User: Which surface of the target does this antibody Fv cover? The target is a DUF6922 domain-containing protein from Candidatus Roizmanbacteria.

Target: MPNSLPLGFQKYFWDTDLKIINPKKNAVYVVERLLEWGDAKTIHWLENAYGRTYLKKIIIKTRRLSPKSANFYAHFYLINPKRILCLQKGFPQKQRTIWNRWVN

Starting Fv: VH: EVKLVESEGGLVQPGSSMKFSCTASGFKIENNGNAWVRQVPGKGLEWVANIYRIEGSVDYLDSLKSRFIISRDNAKNILYLQMSSLKSEDTATYYCARIGYSRTLDYWGQGTTLTVSS VL: DIVMTQSQKFMSTSVGDRVSVTCKASQNVIGYLAWYQQKPGQSPKALIYSASSRASGVPDRFTGSGSGTDFTLTINNVQSEDLAYFCQQTRANDYTFGGGTKLEIK

Computed backbone of the complex, before any changes:
């Protein structure tokens, strides 16, 4: 598989070498990471790579978005916040305390 | 120079199938999202489908997704639209286009006309 | 589903005039709005993306403005062709277009 992640995205993937990430096989991992930690350029890349329908599907089902990010994408993509798992009452936030191991 | 050229159009009967191709030059279709848009005579433009860089990633207008298939051949640099169970309301000029910044269609083909008539 | 309305289907004008083509969205599109020009017998050409950014090679006599639900394409120094202008929202996944506005140049 050709390398399809821009080299400037390495900073978002502190736990693995960018060159071994397959954007198709590892799509959920790539999308979740870039949605939470990326910027406007990464969102543009995601939309061009996966399309908005797939991104919305991930936003709805993911367990890995902070409430701040999830609320932003709910507004941005016109998603009913009640459909987003990370925004439901009682959703455990412990998965969002796993933080950057590559900052070393 | 970026250029998109659709295959020849046609006149077909209702219930028929048709496949359009769109040959791209000046860029590789695998590096961009691409779209099909149609223009009904005397009416405006209607988005049909998008195909994205990651294999298998496509979006369709909901009313068309059961009958239309967007695909591509990266080696030949060709975008396709396969249309089945054609109806008179599918009569339109069909354009292929490249998806640019903010999902704006930055380059368009010259268009090809499908007429579905009994 | 976002409906895009261009309330004026036809506008009379003269070469050299300044005209404004309007586009209204049924829901807030946050500036995810594109404008296209279509000459008779030709395919559309992108003019404006993100409400106000000119596409490559588009002269500065074309100006996009507005936000939210109300958008305007301003055309300075109108040229001598009958031309049609379409808006498109790119916020929602239906990517809907306005019905178009045709300039009638006298």
């Amino acid at each position: 598989m050709p390398n399809s992640l821009p080299l400037g995205f390495q900073k978002y993937f502190w736990d693995t070498d960018l060159k071994i990430i397959n954007p198709k096989k590892n799509a959920v991992y790539v999308v979740e990471r870039l949605l939470e930690w990326g910027d406007a350029k990464t969102i543009h890349w995601l939309e061009n790579a996966y399309g908005r329908t797939y991104l919305k599907k991930i936003i709805i089902k993911t367990r890995r978005l902070s409430p701040k990010s999830a609320n932003f994408y709910a507004h941005f993509y016109l998603i009913n916040p009640k459909r987003i798992l990370c925004l439901q009452k009682g959703f455990p936030q412990k998965q969002r305390t796993i933080w950057n191991r590559w900052v070393n | 120079e970026v250029k998109l050229v659709e295959s020849e159009g046609g006149l077909v009967q209702p219930g028929s199938s048709m496949k359009f191709s769109c040959t791209a030059s000046g860029f590789k279709i695998e590096n961009n999202g691409n779209a099909w848009v149609r223009q009904v005579p005397g009416k405006g433009l209607e988005w049909v489908a998008n195909i994205y860089r990651i294999e298998g990633s496509v979006d369709y207008l909901d009313s068309l997704k059961s009958r239309f298939i967007i695909s591509r051949d990266n080696a030949k640099n060709i975008l396709y639209l396969q249309m089945s169970s054609l109806k008179s309301e599918d009569t339109a000029t069909y354009y292929c286009a490249r998806i640019g910044y903010s999902r704006t269609l930055d380059y368009w083909g010259q268009g090809t006309t499908l007429t579905v008539s009994s | 589903d976002i409906v895009m309305t261009q309330s004026q289907k036809f506008m009379s004008t003269s070469v050299g005039d300044r005209v404004s083509v309007t586009c209204k969205a049924s829901q807030n599109v946050i500036g995810y709005l594109a404008w296209y020009q279509q000459k008779p017998g030709q395919s559309p050409k992108a003019l404006i993306y993100s409400a106000s950014s000119r596409a490559s090679g588009v002269p500065d006599r074309f100006t996009g403005s507005g936000s939210g639900t109300d958008f305007t394409l301003t055309i300075n120094n109108v040229q001598s062709e009958d031309l049609a202008y379409f808006c498109q929202q790119t916020r929602a996944n239906d990517y809907t277009f306005g019905g178009g506005t045709k300039l009638e140049i006298k």

Reply: It covers a mostly helical patch. VH lies along target H44 to T53 and reaches K24 in a loop, while VL meets target R52, H75, F76 and L78. Numbering is sequential along each chain, not an antibody scheme. All structures and binding effects here are computed, not measured.

User: VL N93, in CDR-L3, rests against target R52. Should N93->D be avoided?

Reply: No, it boosts predicted binding. The aspartate forms salt bridges with target R52 and K56, so a negative charge appears to suit this basic spot. This design becomes the current lead.

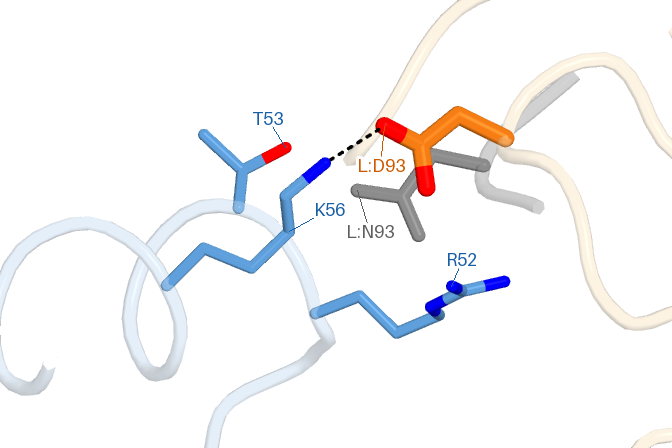
VL N93->D beside target R52, T53 and K56, with the old side chain gray, the new one orange and target residues blue. The close-ups each come from a single predicted structure, whose polar contacts are dashed; the discussion ignores those that don't recur across predictions.

User: VH Y52, in CDR-H2, lies against target N48, Y50 and G51. Tighter or looser binding after Y52->R?

Reply: Far looser, by prediction, so the mutation is dropped. No reliable bound arrangement emerges. A flexible, charged arginine is plausibly a poor substitute for a flat ring over the glycine.

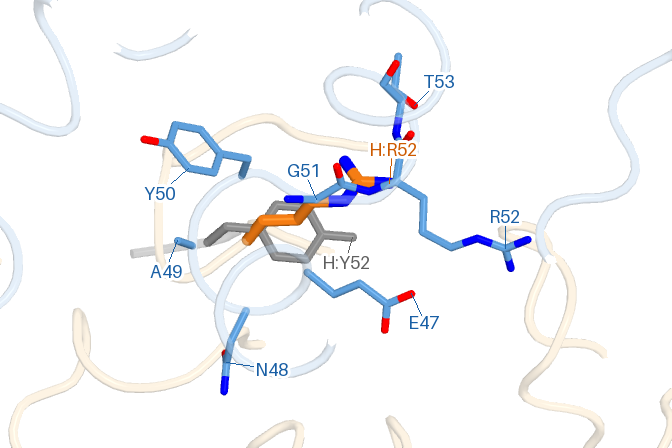
VH Y52->R overlaid on the earlier design's pose, with target E47 through T53.

User: VH D59 hydrogen-bonds to target T53. What consequence does D59->K have for binding?

Reply: Predicted binding becomes much weaker, and D59 stays. The variant cannot be placed with confidence, but lysine probably forfeits that bond while bringing positive charge near target R52.

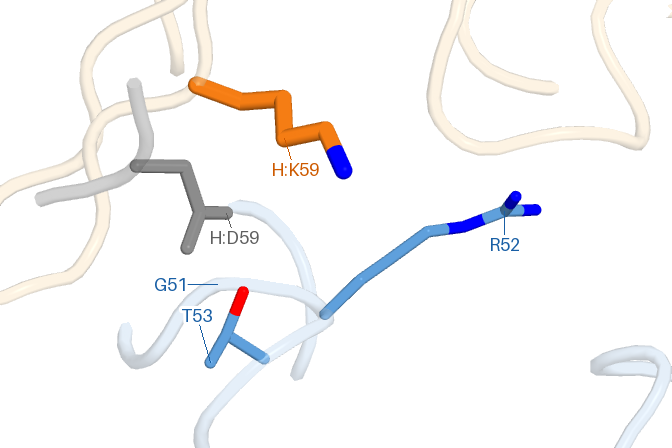
VH D59->K with target G51, R52 and T53.

User: VL R91 hydrogen-bonds through its backbone to target R52, bonds to the backbone of H75 and leans on L78. VL Y95 grazes target R52. What happens with R91->F and Y95->W together?

Reply: Binding is expected to deteriorate sharply, so neither is kept. The modelled complex is too uncertain to read. Phenylalanine lacks a hydrogen-bonding group and tryptophan adds bulk, and either could be responsible.

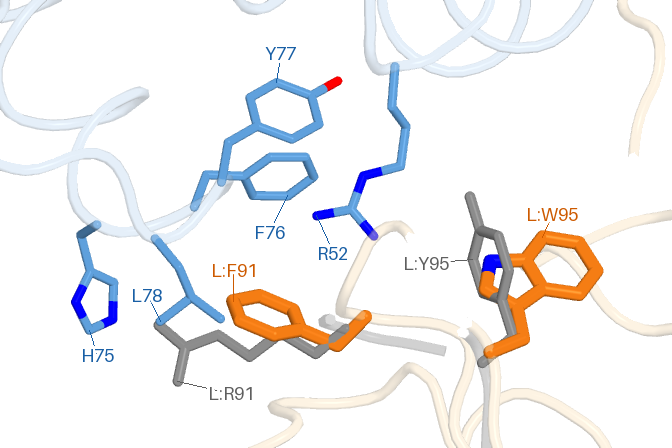
VL R91->F and Y95->W overlaid on the earlier design's pose, with target R52 and H75 through L78.

User: VH G33, in CDR-H1, makes a backbone hydrogen bond to target N48. Does G33->A make the binder stick better?

Reply: Yes, it improves computed binding. Alanine now nestles against target N48, suggesting that its methyl group fills a small gap. The current lead now carries VH A33 and VL D93.

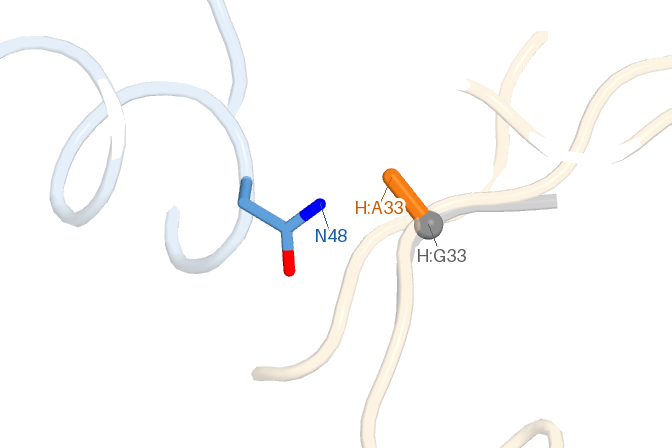
VH G33->A next to target N48.

User: Back to VL R91, which touches target R52, H75 and L78. Should R91->Y be avoided?

Reply: Yes, predicted binding drops steeply, and arginine stays. Tyrosine makes the same kinds of hydrogen bond with target R52 and H75 and still rests on L78, so the contacts do not explain the loss.

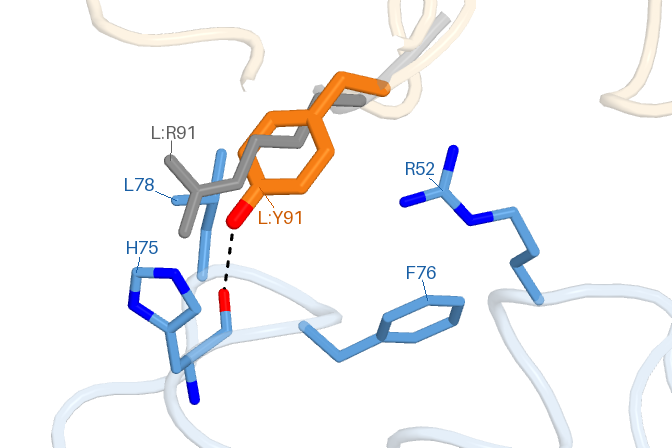
VL R91->Y among target R52, H75, F76 and L78.

User: VH Y52 covers target N48, Y50 and G51. VH I54 sits against target P23, K24, A49 and Y50, with a main-chain hydrogen bond to A49. Tighter or looser after Y52->K plus I54->L?

Reply: Much looser in the prediction, and both are discarded. There is no trustworthy pose to inspect. Losing the ring may be enough, as with arginine, but the leucine's share cannot be separated.

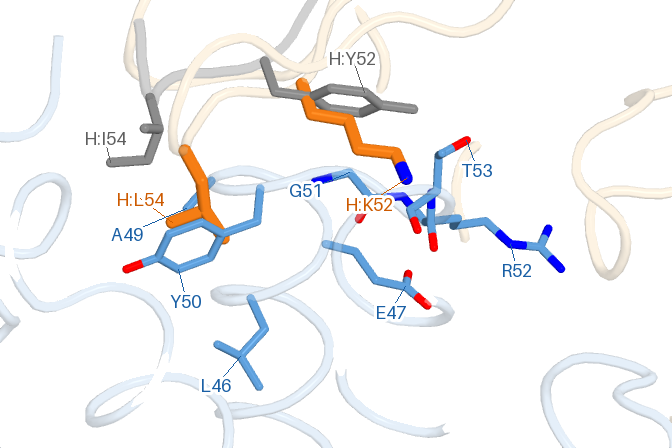
VH Y52->K and I54->L overlaid on the earlier design's pose, with target L46, E47 and A49 through T53.

User: What consequence does VH Y52->L alone have, at that same contact with target N48, Y50 and G51?

Reply: Computed binding becomes far weaker, so tyrosine remains. Again the binder finds no dependable placement. Leucine is uncharged, which suggests that added charge is not the whole problem here and that hydrophobicity alone cannot replace the ring.

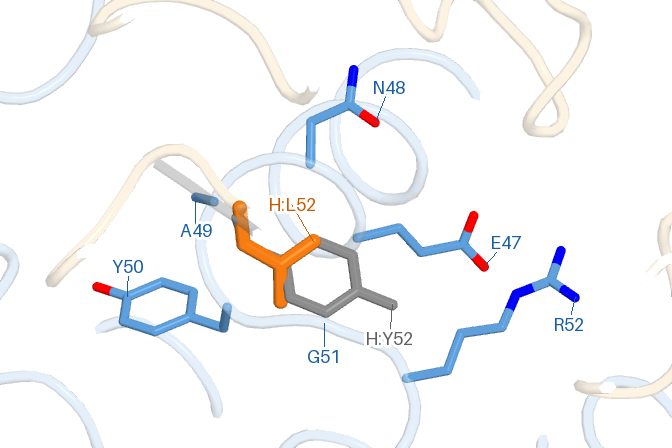
VH Y52->L with target E47 through R52.

User: VH E30, in CDR-H1, only brushes target P2. What happens when the binder carries E30->D?

Reply: Predicted binding stays about level, and the current lead is unchanged. Aspartate skims target M1 and P2. Shortening an acid at the rim probably alters little of importance.

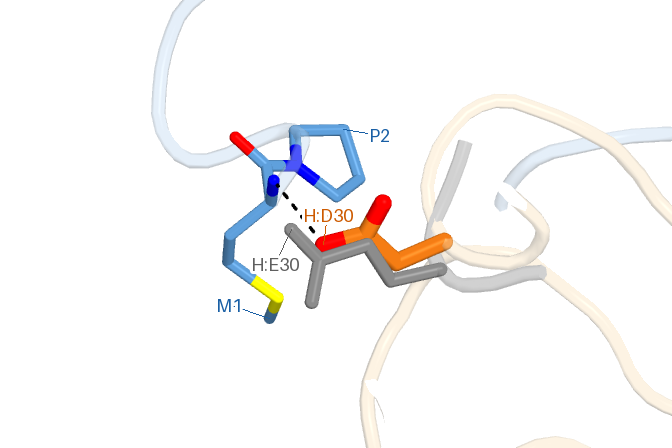
VH E30->D near target M1 and P2.

User: VH N32 has similarly faint contact with target N48. Does N32->S, combined with VH E30->V near target P2, make the binder stick better?

Reply: No, modelled binding stays roughly where it is, and neither is adopted. Neither new residue keeps a consistent hold on the target, which fits the idea that the original contacts contribute little.

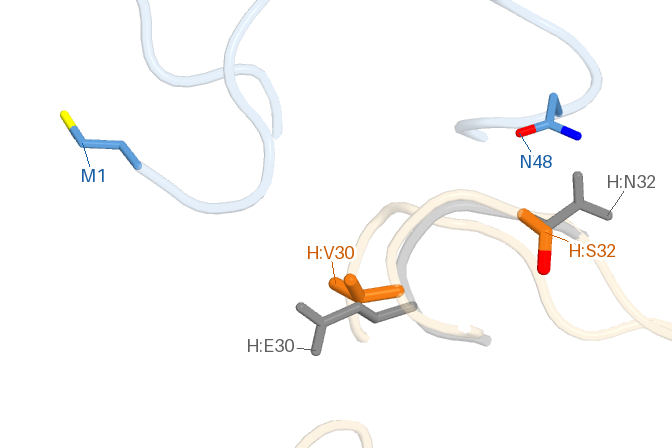
VH E30->V and N32->S with target M1 and N48.

User: VH S57, in CDR-H2, sits against target Y50. Should S57->V be avoided?

Reply: Yes, predicted binding drops, so valine is not kept. It still touches target Y50, and VH A33 gains a backbone hydrogen bond to target N48. However, VH E55 stops packing against target K24, and VH D59 loses its bond to the backbone of target R52. A branched, nonpolar side chain may nudge the loop out of place.

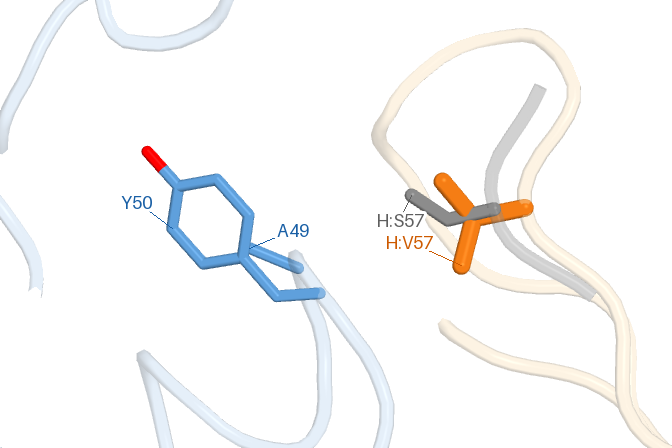
VH S57->V beside target A49 and Y50.

User: VH R103, in CDR-H3, lies against target E47 and forms a salt bridge with it, but sits near the like charge of target R52. VH E30 grazes target P2. Tighter or looser after E30->Y and R103->T?

Reply: Neither, really, by prediction, so the current lead stands. VH Y30 settles on target P2, while VH T103 hardly reaches target E47 and R52. VH A33 adds a backbone bond to target N48, and VH Y52 adds contact with target A49. New packing and reduced repulsion may offset the lost salt bridge.

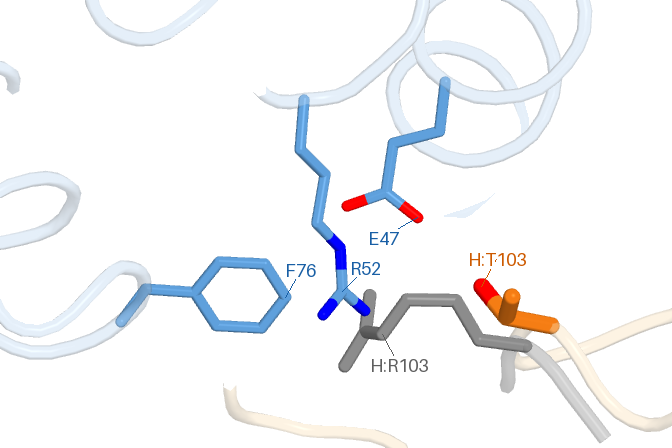
VH R103->T with target E47, R52 and F76.

User: VH Y101 rests on target H44, and VH Y52 on target N48, Y50 and G51. What happens with Y52->N and Y101->V?

Reply: Binding is predicted to deteriorate greatly, and both tyrosines stay. VH N52 keeps target Y50 and G51 but loses N48, and VH V101 scarcely meets target H44. Hydrogen bonds appear along target N48 to Y50, yet VH E55, D59 and R103 each lose an interaction. Smaller side chains probably cover the surface less well, though neither mutation can be blamed alone.

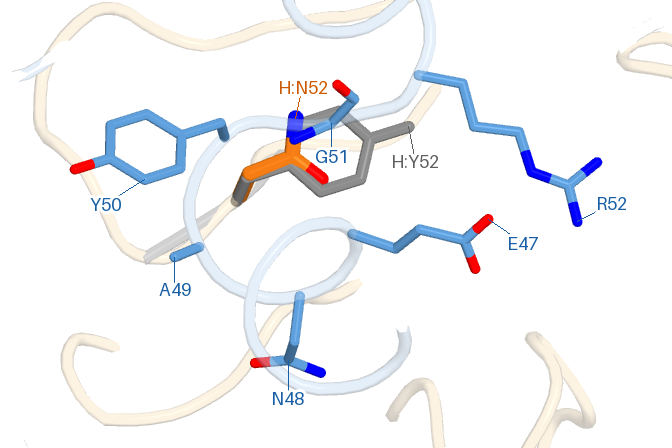
VH Y52->N with target E47 through R52.

User: In the current lead, VL Y95 presses against target R52. Does Y95->H, together with VH Y52->H over target N48, Y50 and G51, make the binder stick better?

Reply: No, it makes predicted binding far worse, and the pair is dropped. VH H52 touches the same residues as tyrosine, but VL H95 only skims target R52. Again hydrogen bonds appear along target N48 to Y50 while VH E55, D59 and R103 lose contacts. The smaller rings may let the interface shift, with each mutation's share unknown.

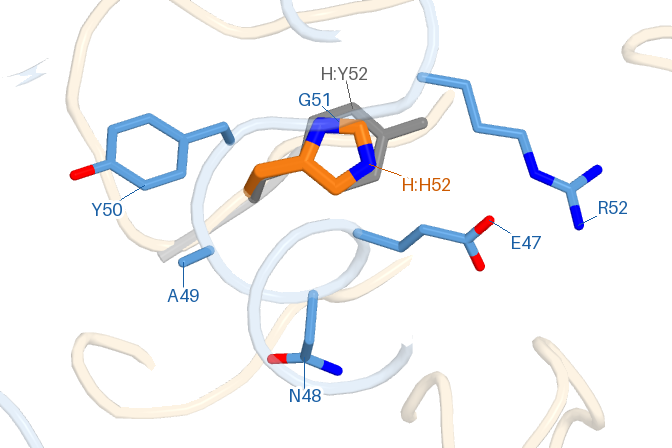
VH Y52->H with target E47 through R52.

User: VH S57 contacts target Y50, and VH I99, in CDR-H3, just reaches target N48. What consequence do S57->N and I99->T have?

Reply: Computed binding becomes stronger, and both join the current lead. VH N57 stays against target Y50 and adds a hydrogen bond to its backbone, while VH T99 has no lasting target contact. That bond, which a valine side chain cannot make, is a plausible reason, but no design separates the two mutations.

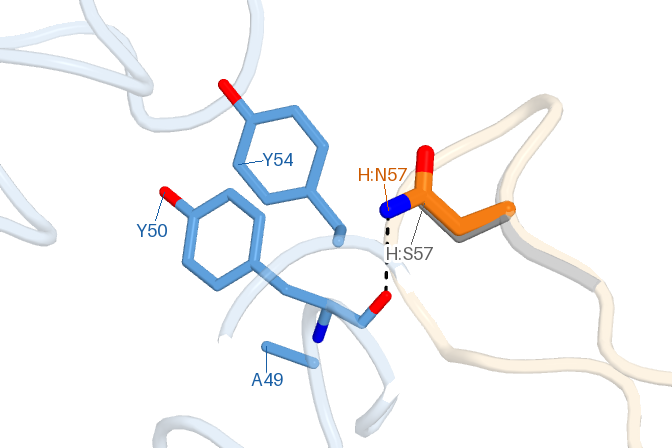
VH S57->N beside target A49, Y50 and Y54.

User: On this background, VL R91 still engages target R52, H75 and L78. Should R91->Y be avoided here?

Reply: Yes, predicted binding drops, and arginine is retained. Tyrosine keeps those contacts. VH R53 gains a main-chain bond with target A49, while VL T90 loses its backbone bond to target R52. That loss is absent from the earlier tyrosine design, so the shared cause may instead be arginine's charge or flexibility.

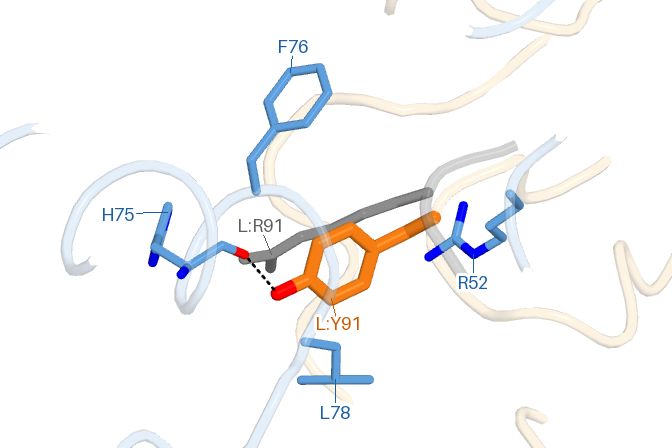
VL R91->Y with target R52, H75, F76 and L78.

User: Which design comes out best overall?

Reply: The one carrying VL N93->D with VH G33->A, S57->N and I99->T. It is predicted to bind far better than the starting Fv.

Its sequence: VH: EVKLVESEGGLVQPGSSMKFSCTASGFKIENNANAWVRQVPGKGLEWVANIYRIEGNVDYLDSLKSRFIISRDNAKNILYLQMSSLKSEDTATYYCARTGYSRTLDYWGQGTTLTVSS VL: DIVMTQSQKFMSTSVGDRVSVTCKASQNVIGYLAWYQQKPGQSPKALIYSASSRASGVPDRFTGSGSGTDFTLTINNVQSEDLAYFCQQTRADDYTFGGGTKLEIK

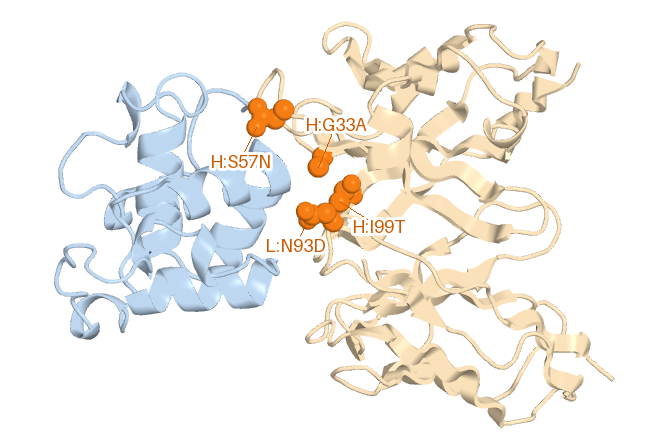
The whole final complex, with the target pale blue, the binder pale orange and side chains that differ from the start as orange spheres.

User: What does this target want from a binder?

Reply: The predictions favor a close fit between CDR-H2 and target N48 to T53. That means tyrosine at VH 52, since every design replacing it fares far worse, and aspartate at VH 59 to accept hydrogen bonds. Alanine suits VH 33, against target N48. Asparagine at VH 57 offers a bond to the backbone of target Y50, though its benefit is seen only alongside VH T99. VH R53 and I54 supply main-chain bonds, and VH E55 pairs with target K24.

On the VL side, the predictions favor an acid at 93, facing target R52 and K56, and arginine at 91, reaching target H75 and L78, while VL I30 and Y32 cover target F76. They disfavor aromatic residues at VL 91, lysine at VH 59 and valine at VH 57. VH 30, at the rim, tolerates varied side chains without predicted gain.